The surface that this antibody Fv covered on ClpS, the Clp protease adapter protein of Paraburkholderia phymatum, was made mostly of loops, bordered by parts of helices and strands. All structures and binding effects described here were computed, and none was measured.

Target sequence: MAIIPDKQDNTVLERQEQKLKPPAMFKVVLLNDDFTPMEFVVMIVQEYFNKDRETATQIMLKVHREGRGVCGVYTRDIASTKVEQVVTHARQAGHPLQCVMEEA

Starting antibody: VH: EVQLVQSGAEVKKPGSSVKVSCKASGGTFSQPLISWVRQAPGQGLEWMGVIVLTSGITNYAQKFQGRVTITADESTSTAYMELSSLRSEDTAVYYCARKVRINPGYKSRMYWGQGTLVTVSS VL: NFMLTQPHSVSESPGKTVTISCTRSSGSIDFGSVQWYQQRPGSAPTTVIYDDSNRPSGVPDRFSGSIDSSSNSASLTISGLKTEDEADYYCQSADYDVGGLVFGGGTKLTVL

Predicted starting complex, target first:
């Protein structure tokens, strides 16, 4: 089951003072499954997270060994876009790869 | 709690097909993936294939390609495994299995259904 | 594609320690996590170790798992053997080239 944002928090009251603070940052995380090929994961990390092949391979290994791998840290809107792009690409390629975001 | 409940035992004739069901429940943060694994009497565990419940994406072990069909009904969280052209060597206990995450983005472990005995005899 | 090779059987006396090996035939054992399952006669498998070395709740701490990268193998170690540990044990990993699960051939543990 993919992690879906909690729609029950649709009315977060934001004070004007929050505009003066640094934006909240979010990790974009790939989650292991036993079925997405390793070369696909490496390609995803290279393409969407601007990593060289060696770094992307290390992230892929962390996903497969530890169950998760952090691909980058971004503002909410950028992180959300990355998650959507990765999941869409994975499903079009026939893979169950799961990608989520979590506050850093 | 995580549960996988399978359909009951079946007796089949050679050349026929069998369809075993596996209803999944429980498991916050789990991926919607169900694997099928069989075990012939006195033998080891043999992976047959997997389905993603939400999309229907499947992958089959090469040995079963062409004879196995795994399907899903997402609305009931149920996976089905159909094995066709049955032979006596297909006599086995058929298990469904699901990996479930302990917490978001953390490690996961496998949970097993109770097994379904399929006996193929003339 | 790779195989996971386990000894067919092992035996040891109550109170002693046994180690069951699981050797990967090609590619590195480090490319994926290893699970261990216990199966008693007539029962479904149950997880005793997941992700190389973690114990599920309810599994005694005398069960431990480890990886040896130099021999390309995983091991299940059961210390303080009890007669109820008599079962079949399977290791399992994933084949990330083709997308699927790989099981070892199984090891029958006899507690004499």
């Amino acid at each position: 089951m993919a992690i879906i944002p909690d729609k029950q928090d649709n009315t977060v009251l934001e004070r004007q003072e929050q505009k003066l603070k640094p934006p909240a940052m979010f990790k974009v995380v790939l989650l292991n499954d036993d079925f997405t090929p390793m070369e696909f994961v490496v390609m995803i990390v290279q393409e969407y997270f601007n990593k060289d092949r060696e770094t992307a391979t290390q992230i892929m290994l962390k996903v497969h060994r530890e169950g998760r791998g952090v691909c980058g840290v971004y503002t909410r809107d950028i992180a959300s876009t990355k998650v959507e792009q990765v999941v869409t690409h994975a499903r079009q390629a026939g893979h169950p790869l799961q990608c989520v975001m979590e506050e850093a | 709690e995580v549960q996988l409940v399978q359909s009951g035992a079946e007796v089949k004739k050679p050349g026929s097909s069998v369809k075993v069901s596996c209803k999944a429940s429980g498991g916050t943060f789990s991926q919607p993936l169900i694997s099928w694994v069989r075990q012939a009497p006195g033998q080891g565990l043999e992976w047959m294939g997997v389905i993603v419940l939400t999309s229907g994406i499947t992958n089959y072990a090469q040995k079963f390609q062409g004879r196995v069909t795994i399907t899903a009904d997402e609305s009931t969280s149920t996976a089905y495994m159909e094995l066709s052209s049955l032979r006596s060597e297909d006599t086995a206990v058929y298990y469904c299995a699901r990996k479930v995450r302990i917490n978001p983005g953390y490690k996961s472990r496998m949970y097993w259904g109770q097994g379904t005995l399929v006996t193929v005899s003339s | 594609n790779f195989m996971l090779t386990q000894p067919h059987s092992v035996s040891e006396s109550p109170g002693k320690t046994v180690t069951i090996s699981c050797t990967r035939s090609s590619g590195s054992i480090d490319f994926g996590s290893v699970q261990w399952y216990q199966q008693r006669p007539g029962s479904a498998p149950t997880t005793v170790i997941y992700d190389d070395s973690n114990r599920p709740s309810g599994v005694p701490d005398r069960f431990s798992g480890s990886i040896d990268s130099s021999s390309n193998s995983a091991s299940l170690t059961i210390s303080g053997l009890k007669t109820e540990d008599e079962a079949d044990y399977y290791c399992q990993s994933a084949d990330y080239d083709v997308g699927g699960l790989v099981f070892g051939g199984g090891t029958k543990l006899t507690v004499l």

Residues are numbered sequentially along each chain, without an antibody numbering scheme. In the starting model, both antibody chains met at the target loop carrying Asp34 and Phe35. VH also reached the target's Leu31 and its stretch from Arg91 to Gln98, while VL covered target Met38, Leu61, His64 and Arg65. Each variant was compared with the template, the best design at that point.

The first mutation was VH Pro32 to Met, in CDR-H1, where the proline had no stable contact with the target. Computed binding stayed about level. Methionine found no partner either, and the contacts gained and lost around it may have balanced out.

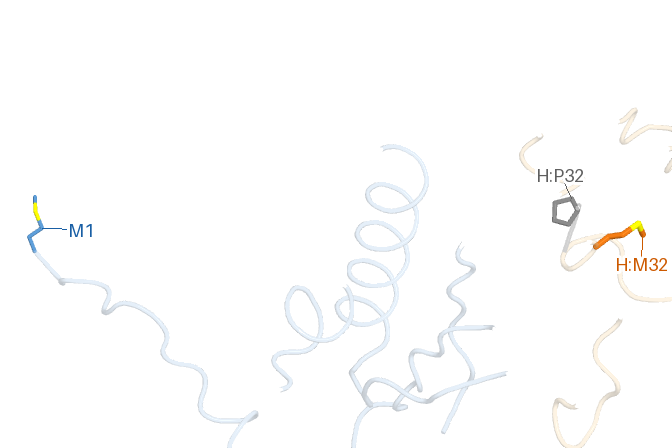
VH Pro32 to Met with target Met1, showing the old side chain in gray, the new one in orange and the target in blue. Here and below, any dashes link polar atoms that lie close in one sampled model; the discussion ignores those that don't recur across predictions.

The same noncontacting position was changed again with VH Pro32 to Leu. The calculation had no real preference. Leucine also stayed out of the interface, suggesting that a larger hydrophobic side chain had nothing to rest against here.

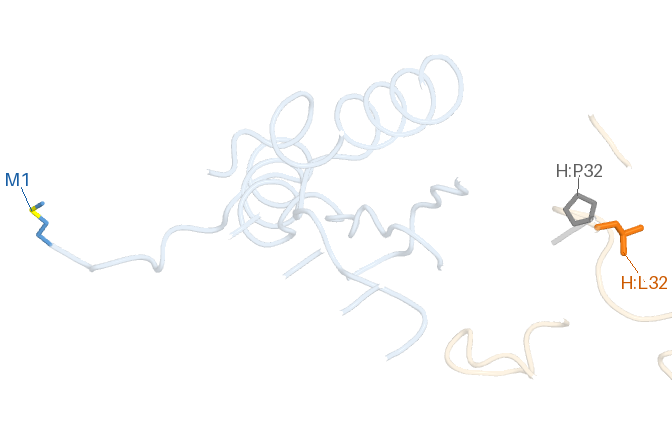
VH Pro32 to Leu, with target Met1.

VH Arg101 to Ile, in CDR-H3, replaced a residue that lay against target Leu31 and hydrogen-bonded to the backbone of target Asn32. Computed binding went down. Isoleucine kept the Leu31 contact, but its side chain cannot donate a hydrogen bond. That loss probably mattered, and new packing by VH Phe29 did not make up the difference.

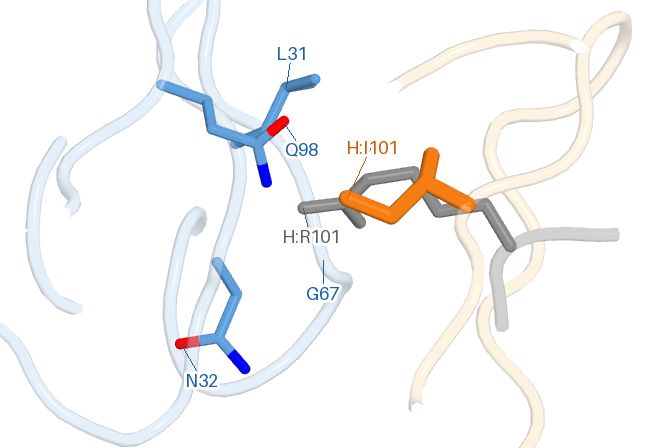
VH Arg101 to Ile, with target Leu31, Asn32, Gly67 and Gln98.

VH Ser30 to Thr altered a CDR-H1 residue with no lasting target contact. Affinity was expected to remain much the same. Threonine likewise engaged nothing, so its extra methyl group presumably had little to contribute.

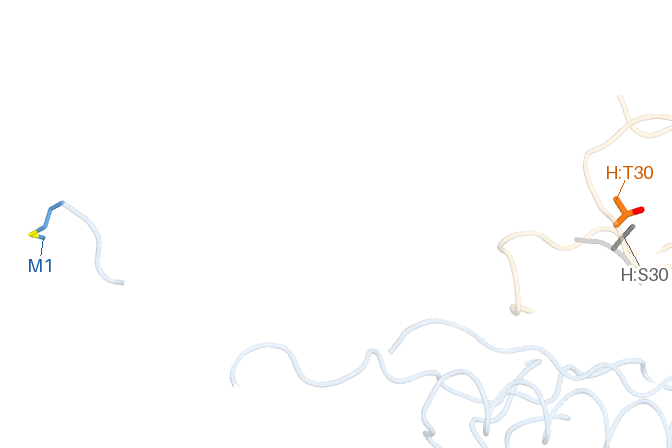
VH Ser30 to Thr, with target Met1.

In CDR-L2, VL Asp52 to Ser replaced the salt-bridge partner of target Arg65. Computed binding hardly moved. Serine made no consistent contact, so either the bridge was worth little or new hydrogen bonds from VH Ser30 and Gln31 offset its loss.

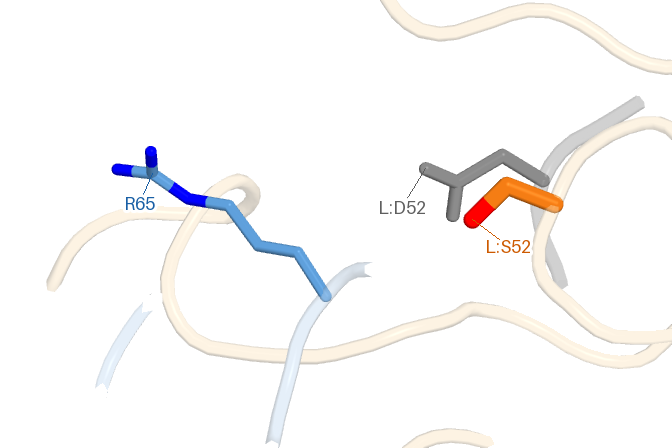
VL Asp52 to Ser, with target Arg65.

VL Gly32 to Ala changed a CDR-L1 residue that only grazed target His64 and Arg65. The variant was neither favored nor disfavored by the calculation. Alanine hydrogen-bonded to Arg65 through its own backbone, and its methyl group appeared to be tolerated without adding much.

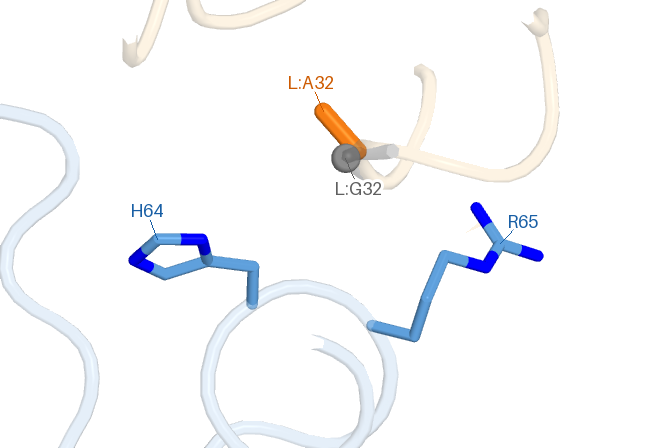
VL Gly32 to Ala, with target His64 and Arg65.

VL Asp52 to Asn returned to the residue paired with target Arg65. This mutation was expected to reduce affinity. The neutral amide held no contact, and VH Gln31 lost its hold on target Asp33 and Gln98. Because serine had removed the same charge without penalty, the missing salt bridge alone did not explain the result.

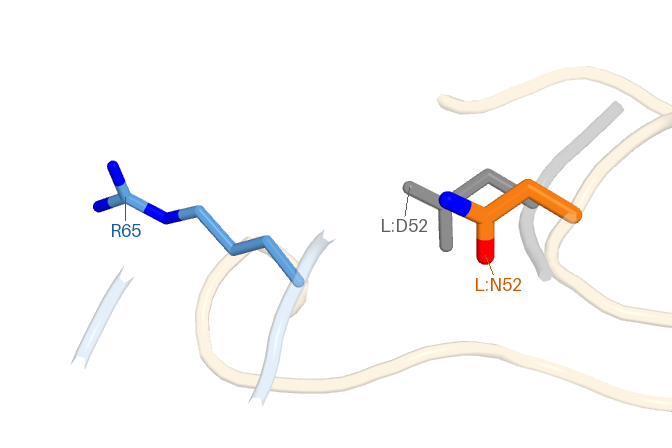
VL Asp52 to Asn, with target Arg65.

VL Ser33 to Arg, in CDR-L1, lengthened a side chain that just brushed target His64 and Arg65. Computed binding went up, and this variant replaced the starting design as the template. Arginine hydrogen-bonded to the His64 backbone and lay along Arg65. Those contacts may have helped, although an effect on how the antibody loop sat was also possible.

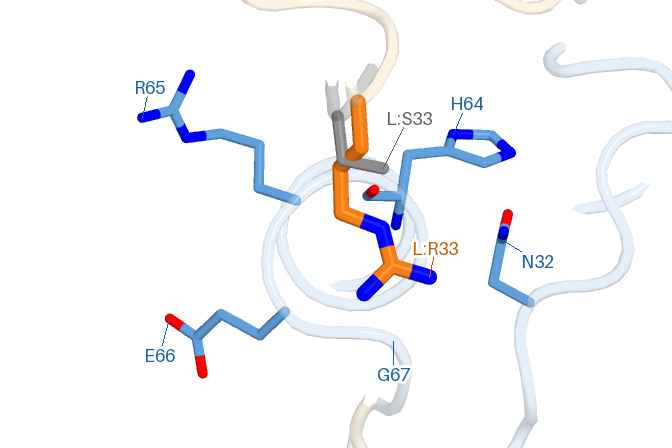
VL Ser33 to Arg, with target Asn32, His64, Arg65, Glu66 and Gly67.

VH Gln31 to Asn shortened a CDR-H1 residue that, in this template, hydrogen-bonded to the backbone of target Pro96 and rested against target Gln98. The calculation disfavored it. Asparagine bonded to Gln98 instead, probably because an amide with one less methylene could not reach the Pro96 backbone.

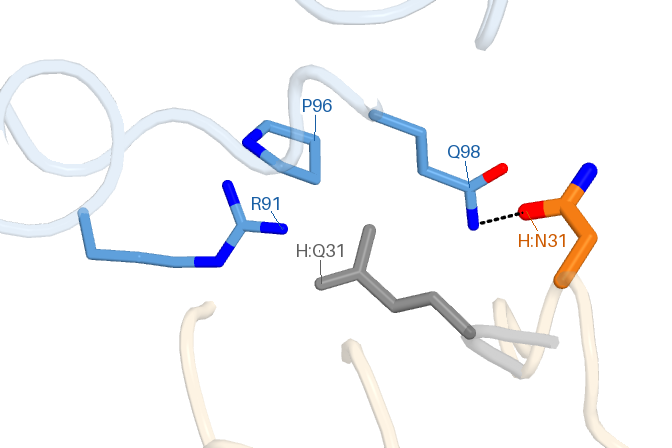
VH Gln31 to Asn, with target Arg91, Pro96 and Gln98.

VL Arg33 to Tyr put an aromatic ring where arginine had met target His64 and Arg65. Computed binding went down sharply. Tyrosine hydrogen-bonded to the backbone of target Arg65, Glu66 and Gly67, but VH Arg101 lost its contacts with target Leu31 and Asn32. Accommodating the rigid ring may have displaced the VH side of the interface, outweighing the local gains.

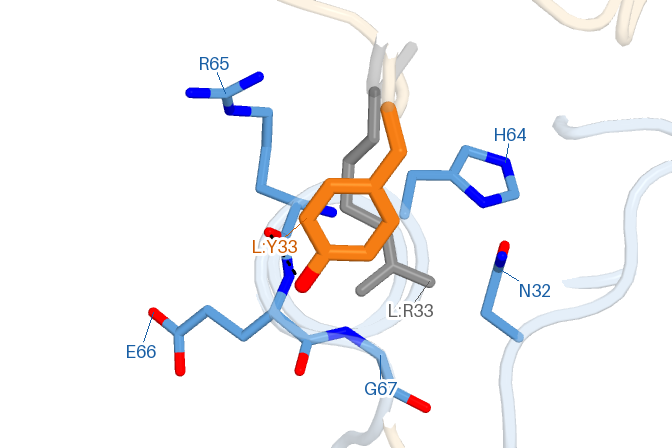
VL Arg33 to Tyr, with target Asn32, His64, Arg65, Glu66 and Gly67.

VH Leu33 to Trp enlarged a CDR-H1 residue touching both Phe35 and Pro96 of the target. The change was expected to reduce affinity. Tryptophan retained only the Phe35 contact, suggesting that the broad indole fitted between these two hydrophobic residues less well than leucine.

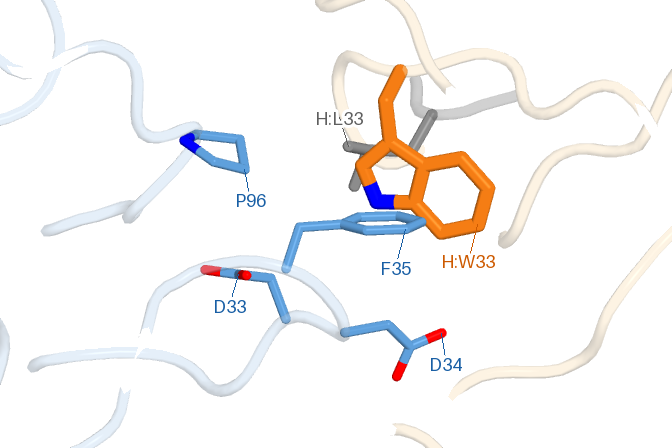
VH Leu33 to Trp, with target Asp33, Asp34, Phe35 and Pro96.

VL Tyr96 to Lys changed a CDR-L3 residue that hydrogen-bonded to target Asn32 and Asp34, pressed against target Asp34, Met38 and His64, and shared a backbone hydrogen bond with Met38. Computed binding was essentially unchanged. Lysine preserved the packing and the backbone bond, while hydrogen-bonding to target Asn32, His64 and the Asp33 backbone. Its long aliphatic stem and polar tip apparently stood in for the ring and hydroxyl. The template kept tyrosine.

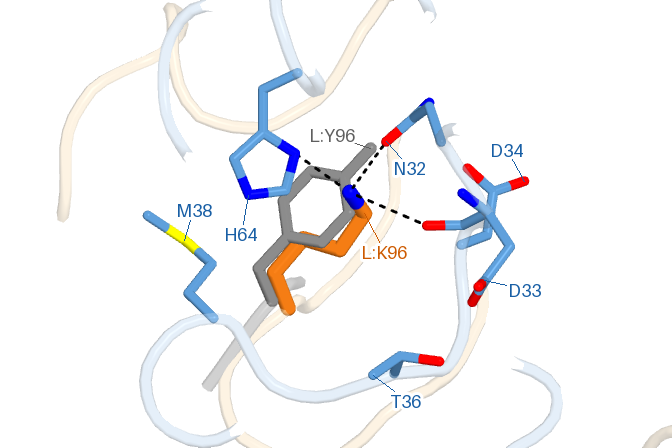
VL Tyr96 to Lys, with target Asn32, Asp33, Asp34, Met38 and His64.

Also in CDR-L3, VL Leu101 to Trp replaced a residue lying against target Asp34 and Phe35. The calculation rated the two about equally, and leucine stayed. Tryptophan kept both contacts and added a hydrogen bond to Asp34, so there seemed to be room for bulk but little reward for it.

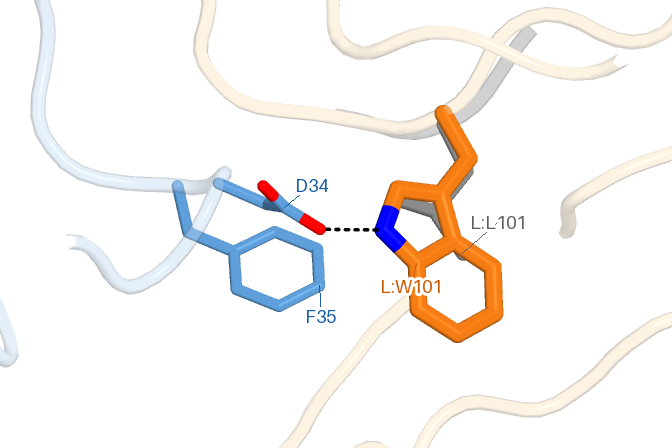
VL Leu101 to Trp, with target Asp34 and Phe35.

VH Ile57 to Gln, in CDR-H2, changed a residue nestled against target Arg91 and Gly94. It was disfavored by the calculation. Glutamine touched only Gly94, and VH Trp47 lost contact with target Phe35. A branched hydrophobic side chain probably suited the nonpolar parts of this patch better than a flexible amide.

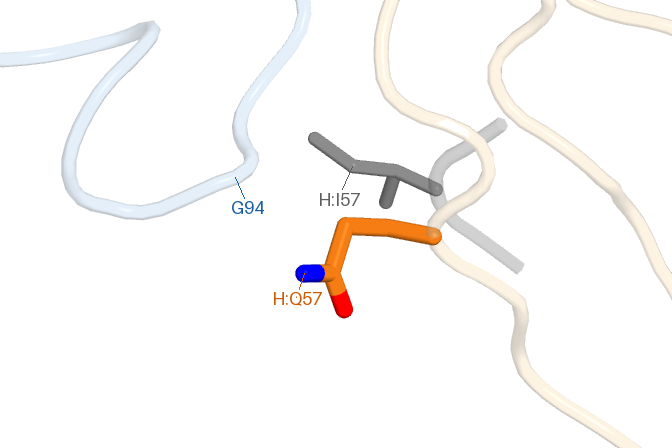
VH Ile57 to Gln, with target Gly94 and the old binder superimposed on the new pose.

VL Arg33 to Pro replaced the side chain that bonded to the backbone of target His64 and lay along target Arg65. Computed binding went up slightly, making this the template. Proline only skimmed those residues, while VL Gly100 gained a backbone hydrogen bond with target Asp34. The arginine contacts thus appeared dispensable, and proline may have helped by restraining the shape of CDR-L1.

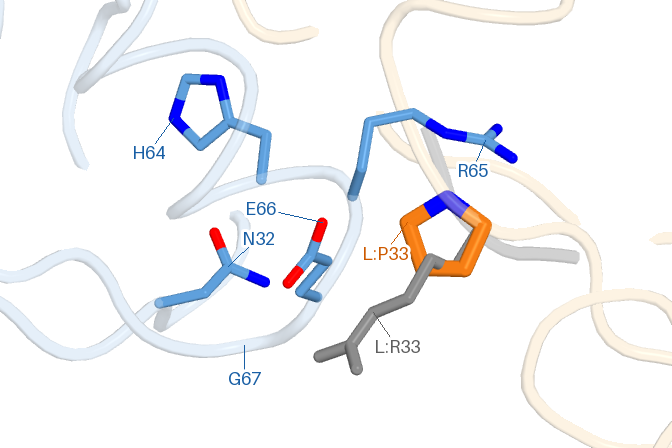
VL Arg33 to Pro, with target Asn32, His64, Arg65, Glu66 and Gly67.

VL Phe31 to Leu exchanged a CDR-L1 ring that rested on target Leu61. The mutation was expected to enhance affinity and was kept. Leucine made only glancing contact with target Leu61, His64 and Arg65, and no contacts changed elsewhere. A smaller side chain may have sat more easily beside the helix, but the contacts did not explain the gain.

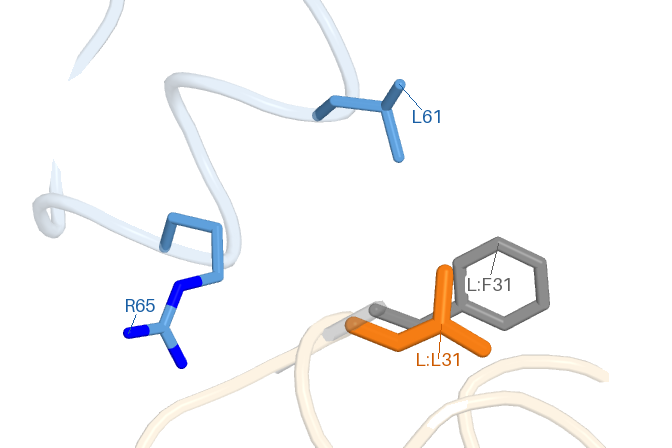
VL Phe31 to Leu, with target Leu61 and Arg65.

The best design differed from the start by VL Phe31 to Leu and VL Ser33 to Pro, with VH unchanged. The calculation strongly favored it over the starting antibody, although its interface was predicted with only moderate confidence.

Final antibody: VH: EVQLVQSGAEVKKPGSSVKVSCKASGGTFSQPLISWVRQAPGQGLEWMGVIVLTSGITNYAQKFQGRVTITADESTSTAYMELSSLRSEDTAVYYCARKVRINPGYKSRMYWGQGTLVTVSS VL: NFMLTQPHSVSESPGKTVTISCTRSSGSIDLGPVQWYQQRPGSAPTTVIYDDSNRPSGVPDRFSGSIDSSSNSASLTISGLKTEDEADYYCQSADYDVGGLVFGGGTKLTVL

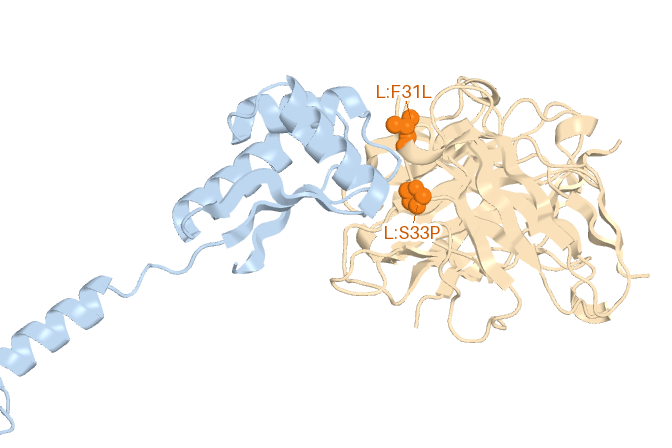
The final complex, with the target in pale blue, the binder in pale orange and the side chains of VL Leu31 and Pro33 as orange spheres.

Overall, the predictions favored a binder that enclosed the target's Asp34 and Phe35 and reached exposed backbone nearby. VH Leu33, Trp47 and Val50 and VL Leu101 gave Phe35 a hydrophobic surround, while VH Lys99 supplied a positive charge for Asp34. In the final model, VH Tyr106 also engaged target Leu31, Gly67, Arg68 and Glu102. VH Trp47, Val50, Lys99 and Tyr106 were never mutated, so their importance rested on modelled contacts alone.

The calculation preferred long hydrogen-bond donors at VH Gln31 and Arg101, and medium-sized aliphatic residues at VH Leu33 and Ile57. VL position 96 accepted tyrosine or lysine, and VL position 101 accepted leucine or tryptophan. Beside the target helix carrying Leu61, His64 and Arg65, the favored choices were leucine at VL 31 and proline at VL 33, despite their light contact. The predictions argued against tyrosine at VL 33, asparagine at VL 52, tryptophan at VH 33, glutamine at VH 57, and shortening or removing the two VH donors. They also argued against judging a mutation by its own new contacts without checking what the rest of the interface lost.